The target is acylphosphatase.

Target sequence: MGSKNKKLVRAHIRIYGLVQGVFFRSTMRDMAYRLGVTGWVRNLPDGSVEAVIEGPEDKVRELINWAHEGPPLARVERVEVEWEEYKGEFKDFRIRYDWW

Starting binder sequence: SLVDEFIKLFEKNPQDEKRLEKIYKSMSEKEKEELLKKILKSPNLKEAWVMLNLVEDFDPKFAFKYSDEILEWYKYFKKNQ

The two are predicted to dock like this:
Amino acid sequence: MGSKNKKLVRAHIRIYGLVQGVFFRSTMRDMAYRLGVTGWVRNLPDGSVEAVIEGPEDKVRELINWAHEGPPLARVERVEVEWEEYKGEFKDFRIRYDWW
Amino acid sequence: SLVDEFIKLFEKNPQDEKRLEKIYKSMSEKEKEELLKKILKSPNLKEAWVMLNLVEDFDPKFAFKYSDEILEWYKYFKKNQ
């Protein structure tokens, strides 16, 4: 009972819409830092944003819920979420530059 | 110039983000404006997209100052995929 908000999860998400050029990545990093979740975010060449998020389930879900709205200039059309096995892979939350 | 150095390093090794950031943060505001103009006018949309992403991450205050121009470029980029 006492660990349902302490369950560690991993989500791989894709965010579609007018989501680049609107400070999506930097705002997500700042929020991840405040929430205590780890992972990364990047822009993809098709115009979408991709992220992997690890942390307590309630905090990961809070970041994902925010991603459905995004920062003020964004127009989010769809967020795809894939839950994966938690790996404890990340020490912080970073913006990635893997452009391929 | 620092702008030329930035572009030259980017074309050689776009993954060397630490050196690209070091060059970029050494630029004056006028040099940053020059780089941005070159990015926004570049016919190589993929390279422009990558460089613009780096500028936004290296210097969000500068990017915010030019957010209208940057957003218009992304609208163009999305339509021309």

All structures and outcomes described here are computed predictions that have not been verified by measurement.

Trial 1 made Q15S + K46E + E56D + D57N in the starting binder. Q15 lay against target W100, K46 grazed target W99 and W100, and E56 and D57 both formed salt bridges with target R25. D57 also packed against and hydrogen-bonded to target Y97. The variant ranked lower and could not be placed reliably on the target. Shortening one acid and neutralizing the other may have loosened the hold on R25, but no substitution was isolated. The starting design remained the parent, the best design so far.

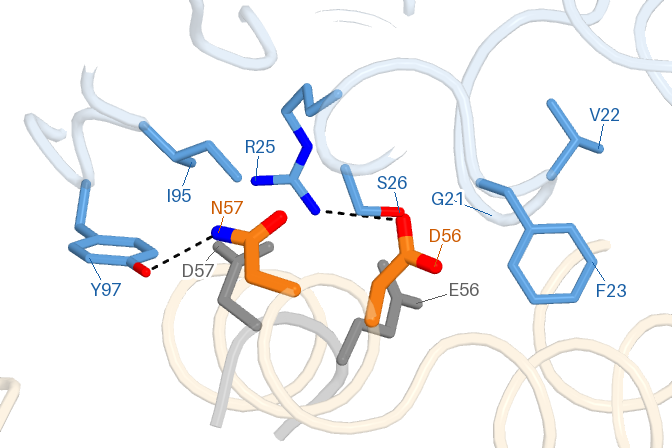
D57N + E56D near target F23, R25 and Y97, with old side chains in gray, new ones in orange and target residues in blue. Only one of the repeated predictions is pictured each time, with dashes for its possible hydrogen bonds; the description keeps to bonds found in a majority of the models.

Trial 2 tested K46Q, replacing the binder lysine that lightly touched target W99 and W100. Predicted binding was about the same, and the parent was kept. The glutamine only brushed target P45, and binder K78 lost its hydrogen bond to the backbone of target G17. Neither that bond nor the charge at position 46 appeared to contribute much.

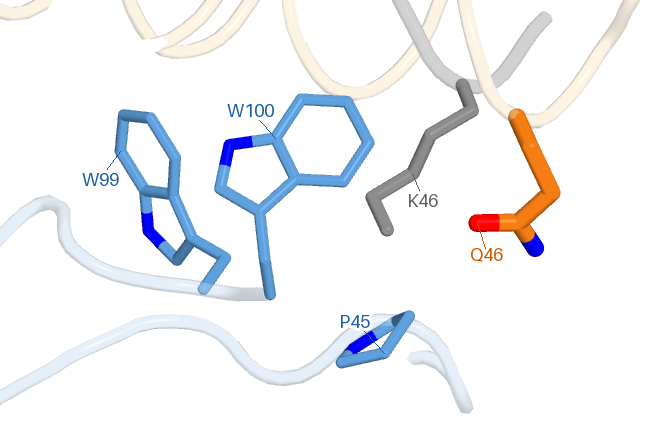
K46Q beside target P45, W99 and W100.

In trial 3, E56L + L71F replaced an acid paired with target R25 and a leucine resting on target L18. The pair was predicted to impair binding, and no dependable pose emerged. Leucine cannot form the salt bridge, and phenylalanine may have been too bulky at position 71; either could account for the result.

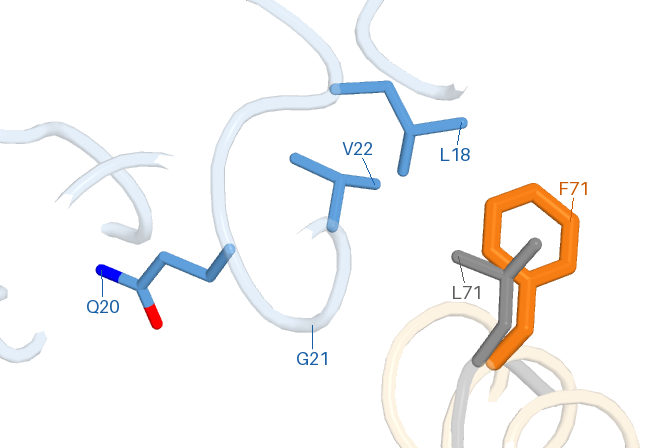
L71F laid onto the parent's pose, near target L18, Q20, G21 and V22.

Trial 4 lengthened a side chain in binder helix 4 by one methylene with N53Q. The asparagine had hydrogen-bonded to target R25 and N43 and packed against target N43 and W99. This design ranked far higher and became the parent. Q53 kept both interactions with N43 and lay against R25, without the old hydrogen bond to R25 or the W99 contact. The longer neutral amide may have reached N43 with less strain, although the contacts alone did not explain so large a gain.

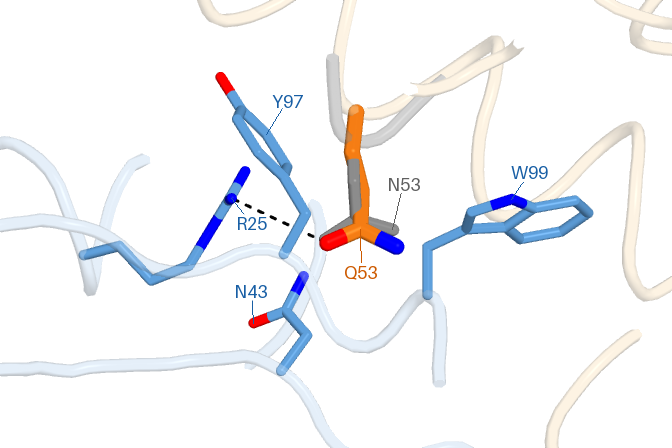
N53Q among target R25, N43, Y97 and W99.

Trial 5 introduced V50E where the binder's valine sat against target W99. Predicted binding was weaker. The glutamate still touched W99, so the likely cost was chemical: a carboxylate partly shielded from water is a poorer neighbor for an indole ring than a small hydrophobic group.

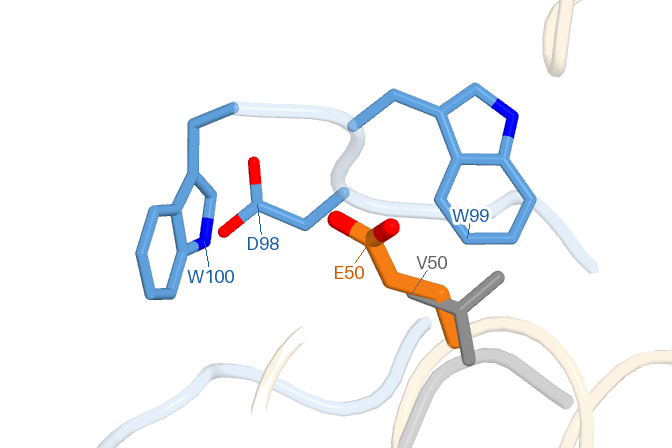
V50E next to target D98, W99 and W100.

Trial 6 combined K46E + W49N in helix 4. In the parent, K46 leaned on target W100, while W49 hydrogen-bonded to target Q20 and covered target N43, L44 and P45. The variant ranked far lower, with no reliable placement. Asparagine probably could not replace the broad surface of tryptophan, though the charge reversal at position 46 may also have contributed.

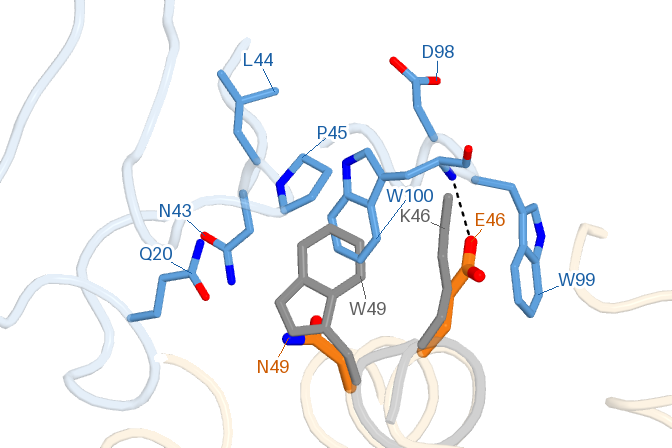
W49N + K46E with target Q20, N43, L44, P45 and W100.

Trial 7 changed the same positions with K46L + W49E, again removing the lysine on target W100 and the tryptophan spanning target Q20 and N43 to P45. Predicted binding was far weaker, and the pose was unresolved. Since both an acidic and a hydrophobic residue at position 46 accompanied this result, loss of the indole was the likelier shared cause.

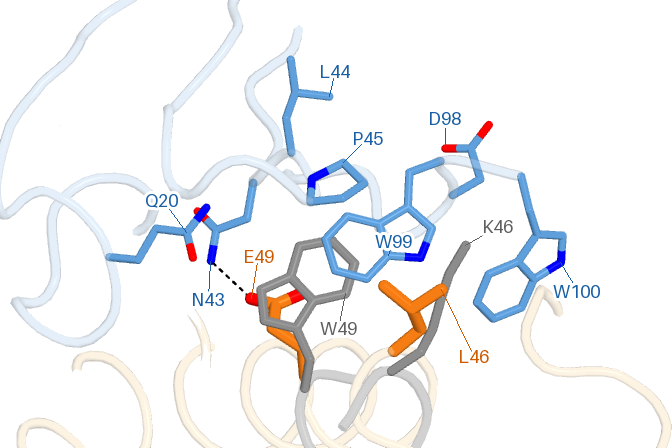
W49E + K46L near target Q20, N43, P45, W99 and W100.

Trial 8 made F10L + Q15I + W49T + Q53D. Binder F10 and Q15 had no persistent target contact in the parent; W49 engaged target Q20 and N43 to P45, and Q53 met target R25 and N43. The design ranked far lower. L10 stayed out of contact, I15 reached target Y97, and T49 lay on target W99 and W100, hydrogen-bonding to the latter. D53 formed a salt bridge with R25 and hydrogen bonds to N43 and W99, while binder E56 gained contact with target F23. These additions apparently could not make up for the lost indole and glutamine, whose effects were not separated here.

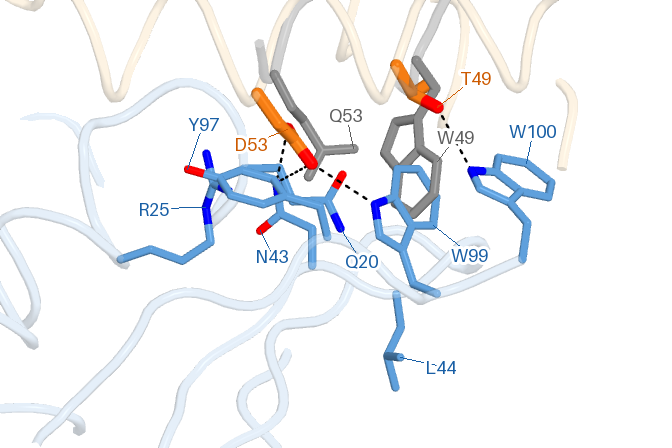
Q53D + W49T among target Q20, R25, N43, W99 and W100.

Trial 9 turned to binder helix 5 with Y74R, at a tyrosine lying over target Q20 and G21. The substitution was predicted to impair binding greatly, leaving no trustworthy pose. Glycine exposes the loop's backbone to a flat ring, and a flexible, charged arginine probably could not cover it in the same way.

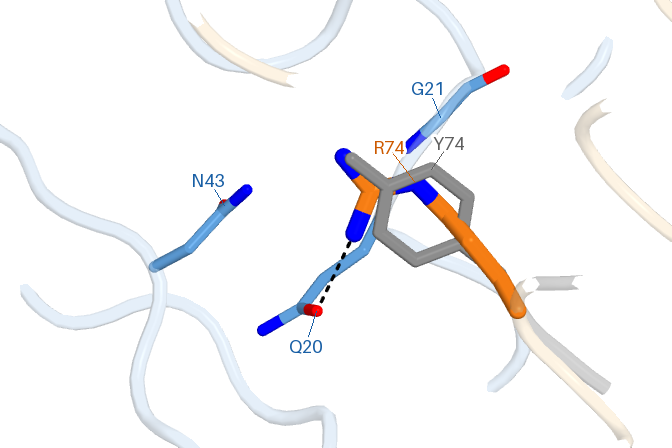
Y74R beside target Q20, G21 and N43.

In trial 10, E47K + L54F altered a glutamate with no stable target contact and a leucine touching target Y97. Predicted binding was much weaker. K47 met target W99 and F54 stayed on Y97, but the binder shifted. It picked up contacts around target Y97 and W100, yet binder W49 lost its hydrogen bond to target Q20, binder E56 its salt bridge to target R25, and binder E17 its contact with Y97. The larger ring or the reversed charge may have pushed helix 4 away from more valuable interactions.

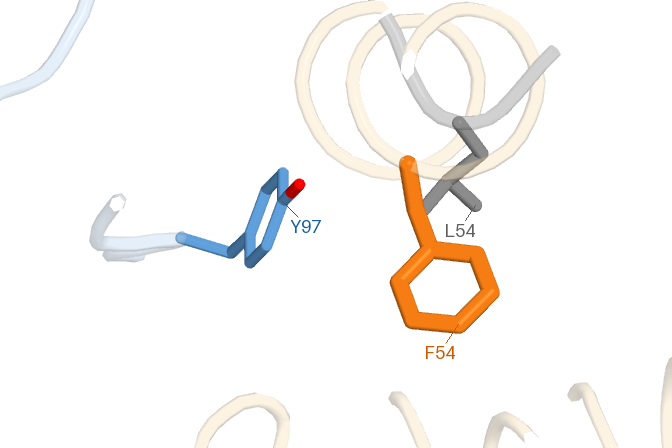
L54F against target Y97.

Trial 11 tested Q53D alone, replacing the glutamine that packed against target R25 and N43 and hydrogen-bonded to N43. It ranked far lower. The aspartate made a salt bridge with R25, hydrogen-bonded to target N43 and W99, and touched target Y97; binder E56 also met target F23. These contacts did not explain the drop. Partly burying a short, charged side chain near binder E56 and D57 may have cost more than the new bonds returned.

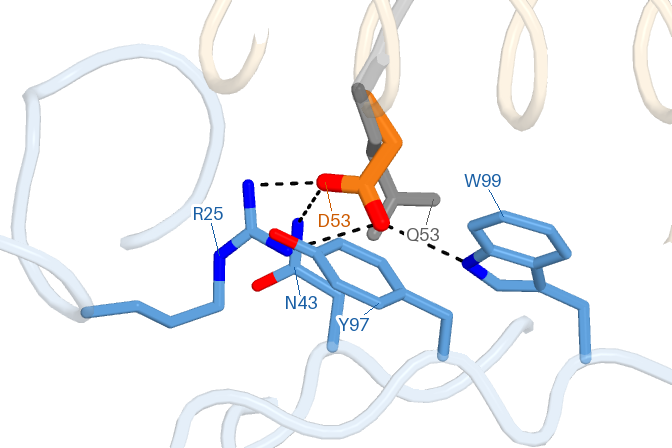
Q53D with target R25, N43, Y97 and W99.

Trial 12 paired Q53S + F77Y, changing the glutamine on target R25 and N43 and a phenylalanine that grazed target P45. Predicted binding was far weaker. S53 scarcely reached its neighbors and lost the N43 hydrogen bond, while Y77 gained one to the backbone of P45. Serine was plausibly too short, consistent with asparagine and aspartate also ranking below glutamine, but a cost from Y77 could not be excluded.

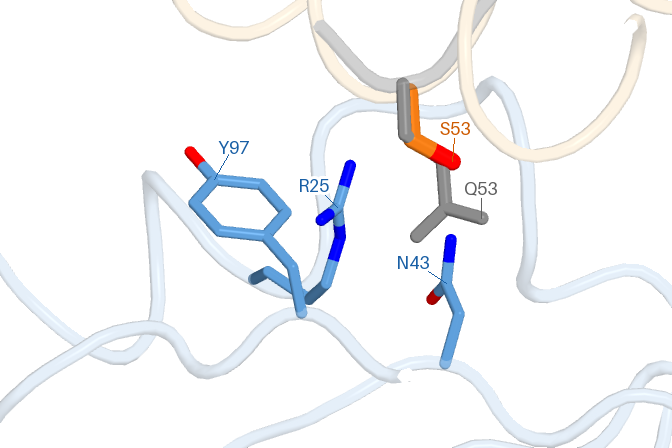
Q53S near target R25, N43 and Y97.

Trial 13 made two binder aromatics smaller with W49H + Y74N. W49 had covered target N43 to P45 and bonded to target Q20, and Y74 had rested on target Q20 and G21. The variant ranked far lower and had no well-defined pose. Both replacements can form hydrogen bonds, which suggested that polar groups alone could not stand in for the large rings around Q20.

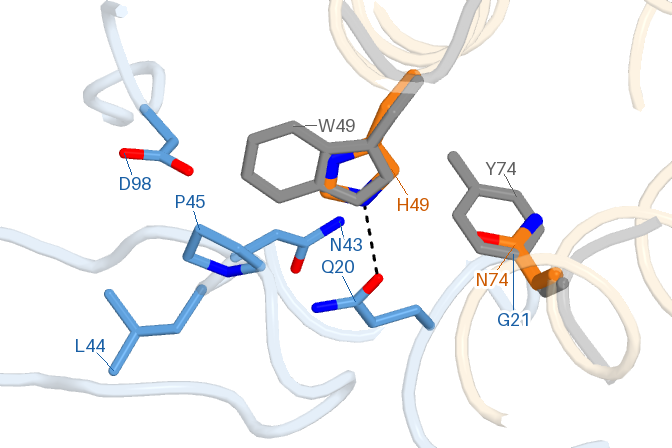
W49H + Y74N around target Q20, G21, N43, L44 and P45.

Trial 14 made N13E + E17Q in a parent that still carried only N53Q. Binder N13, in a loop, had no lasting target contact, and E17, in helix 2, lay against target Y97. The pair was predicted to improve binding and was carried forward. E13 remained off the interface and Q17 kept the Y97 contact, so the contacts offered no explanation. A neutral amide may have suited the ring better than an acid, but neither substitution was tested alone.

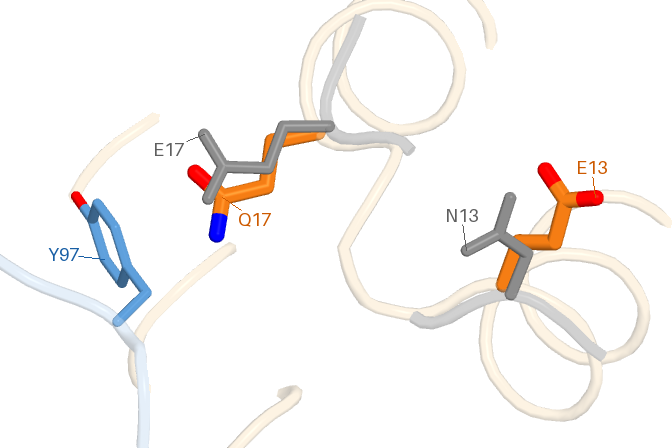
E17Q + N13E with target Y97.

Trial 15 placed two arginines in helix 5 with P60R + K78R. The proline had only brushed target F23, and the lysine had hydrogen-bonded to the backbone of target G17. The design ranked higher and became the parent. R60 packed against F23, hydrogen-bonded to target T27 and formed a salt bridge with target D30. R78 kept the backbone bond, lay against G17 and paired with target E77, while binder V50 gained contact with target W100. Reaching acids at the edges of the site probably helped, though each arginine's share was unknown.

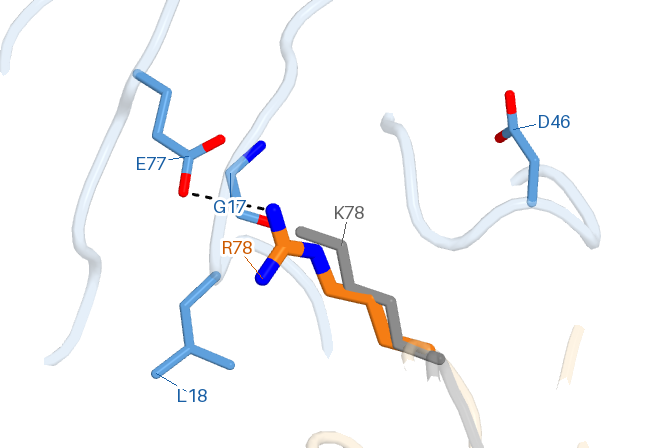
K78R near target G17, L18, D46 and E77.

Trial 16 made Y24L + R60P + S67V + R78A. Binder Y24 and S67 had no consistent target contacts, whereas R60 engaged target F23, T27 and D30, and R78 engaged target G17 and E77. Predicted binding was stronger, and all four substitutions were kept. L24 and A78 made no lasting contact, P60 rested on F23, and V67 lightly touched target G21, F23 and L73. Binder E56 now packed against G21 and F23 and hydrogen-bonded to the F23 backbone, while binder L71 and K75 left target L18. A closer fit around F23 may have outweighed the lost salt bridges, but no single substitution could be credited.

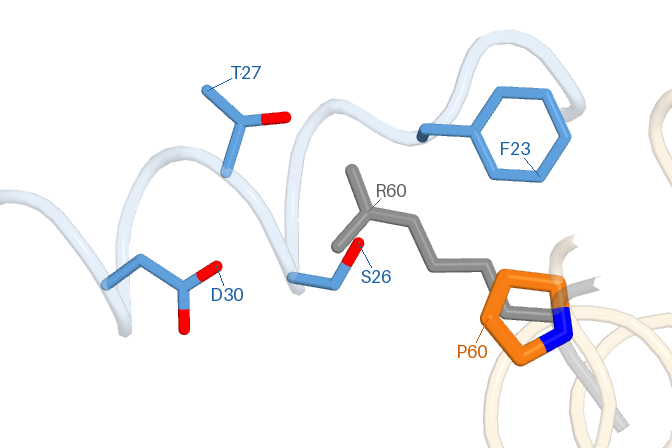
R60P beside target F23, S26, T27 and D30.

The design from trial 16 was the best overall. It carried N13E + E17Q + Y24L + N53Q + S67V + K78A relative to the start, ranked far higher than that design, and had a confidently predicted interface.

Final binder sequence: SLVDEFIKLFEKEPQDQKRLEKILKSMSEKEKEELLKKILKSPNLKEAWVMLQLVEDFDPKFAFKYVDEILEWYKYFAKNQ

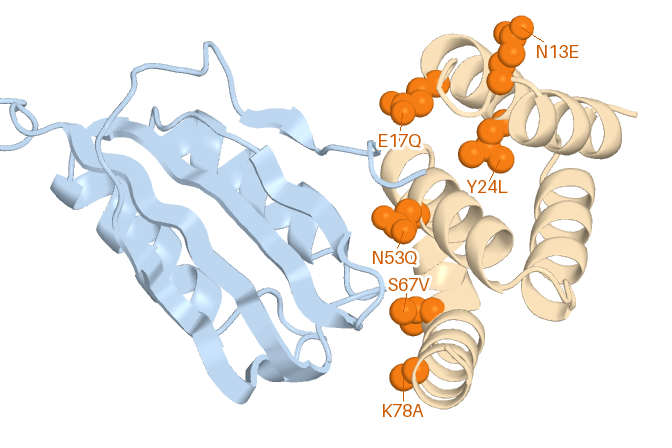
The whole final complex, with the target in pale blue, the binder in pale orange and side chains that differ from the start as orange spheres.

For this target, the predictions favored an interface carried mainly by binder helices 4 and 5. The clearest preferences, from single substitutions, were glutamine at position 53 to reach target R25 and N43, tyrosine over arginine at 74 to cover target Q20 and G21, and hydrophobic valine over glutamate at 50 beside target W99. Combined substitutions also supported keeping tryptophan at 49 against target Q20 and N43 to P45, the acids at 56 and 57 facing target R25, and leucine at 54 beside target Y97. In the best design, nonpolar binder residues P60, A63 and F64 surrounded target F23, and salt bridges to target D30 and E77 were dispensable.

The predictions argued against shrinking the aromatics at binder positions 49 and 74, shortening the side chain at 53, or placing an acid at 50 or 53. They favored preserving the fit of these central residues over adding polar contacts, since several variants gained hydrogen bonds or a salt bridge and still ranked far lower.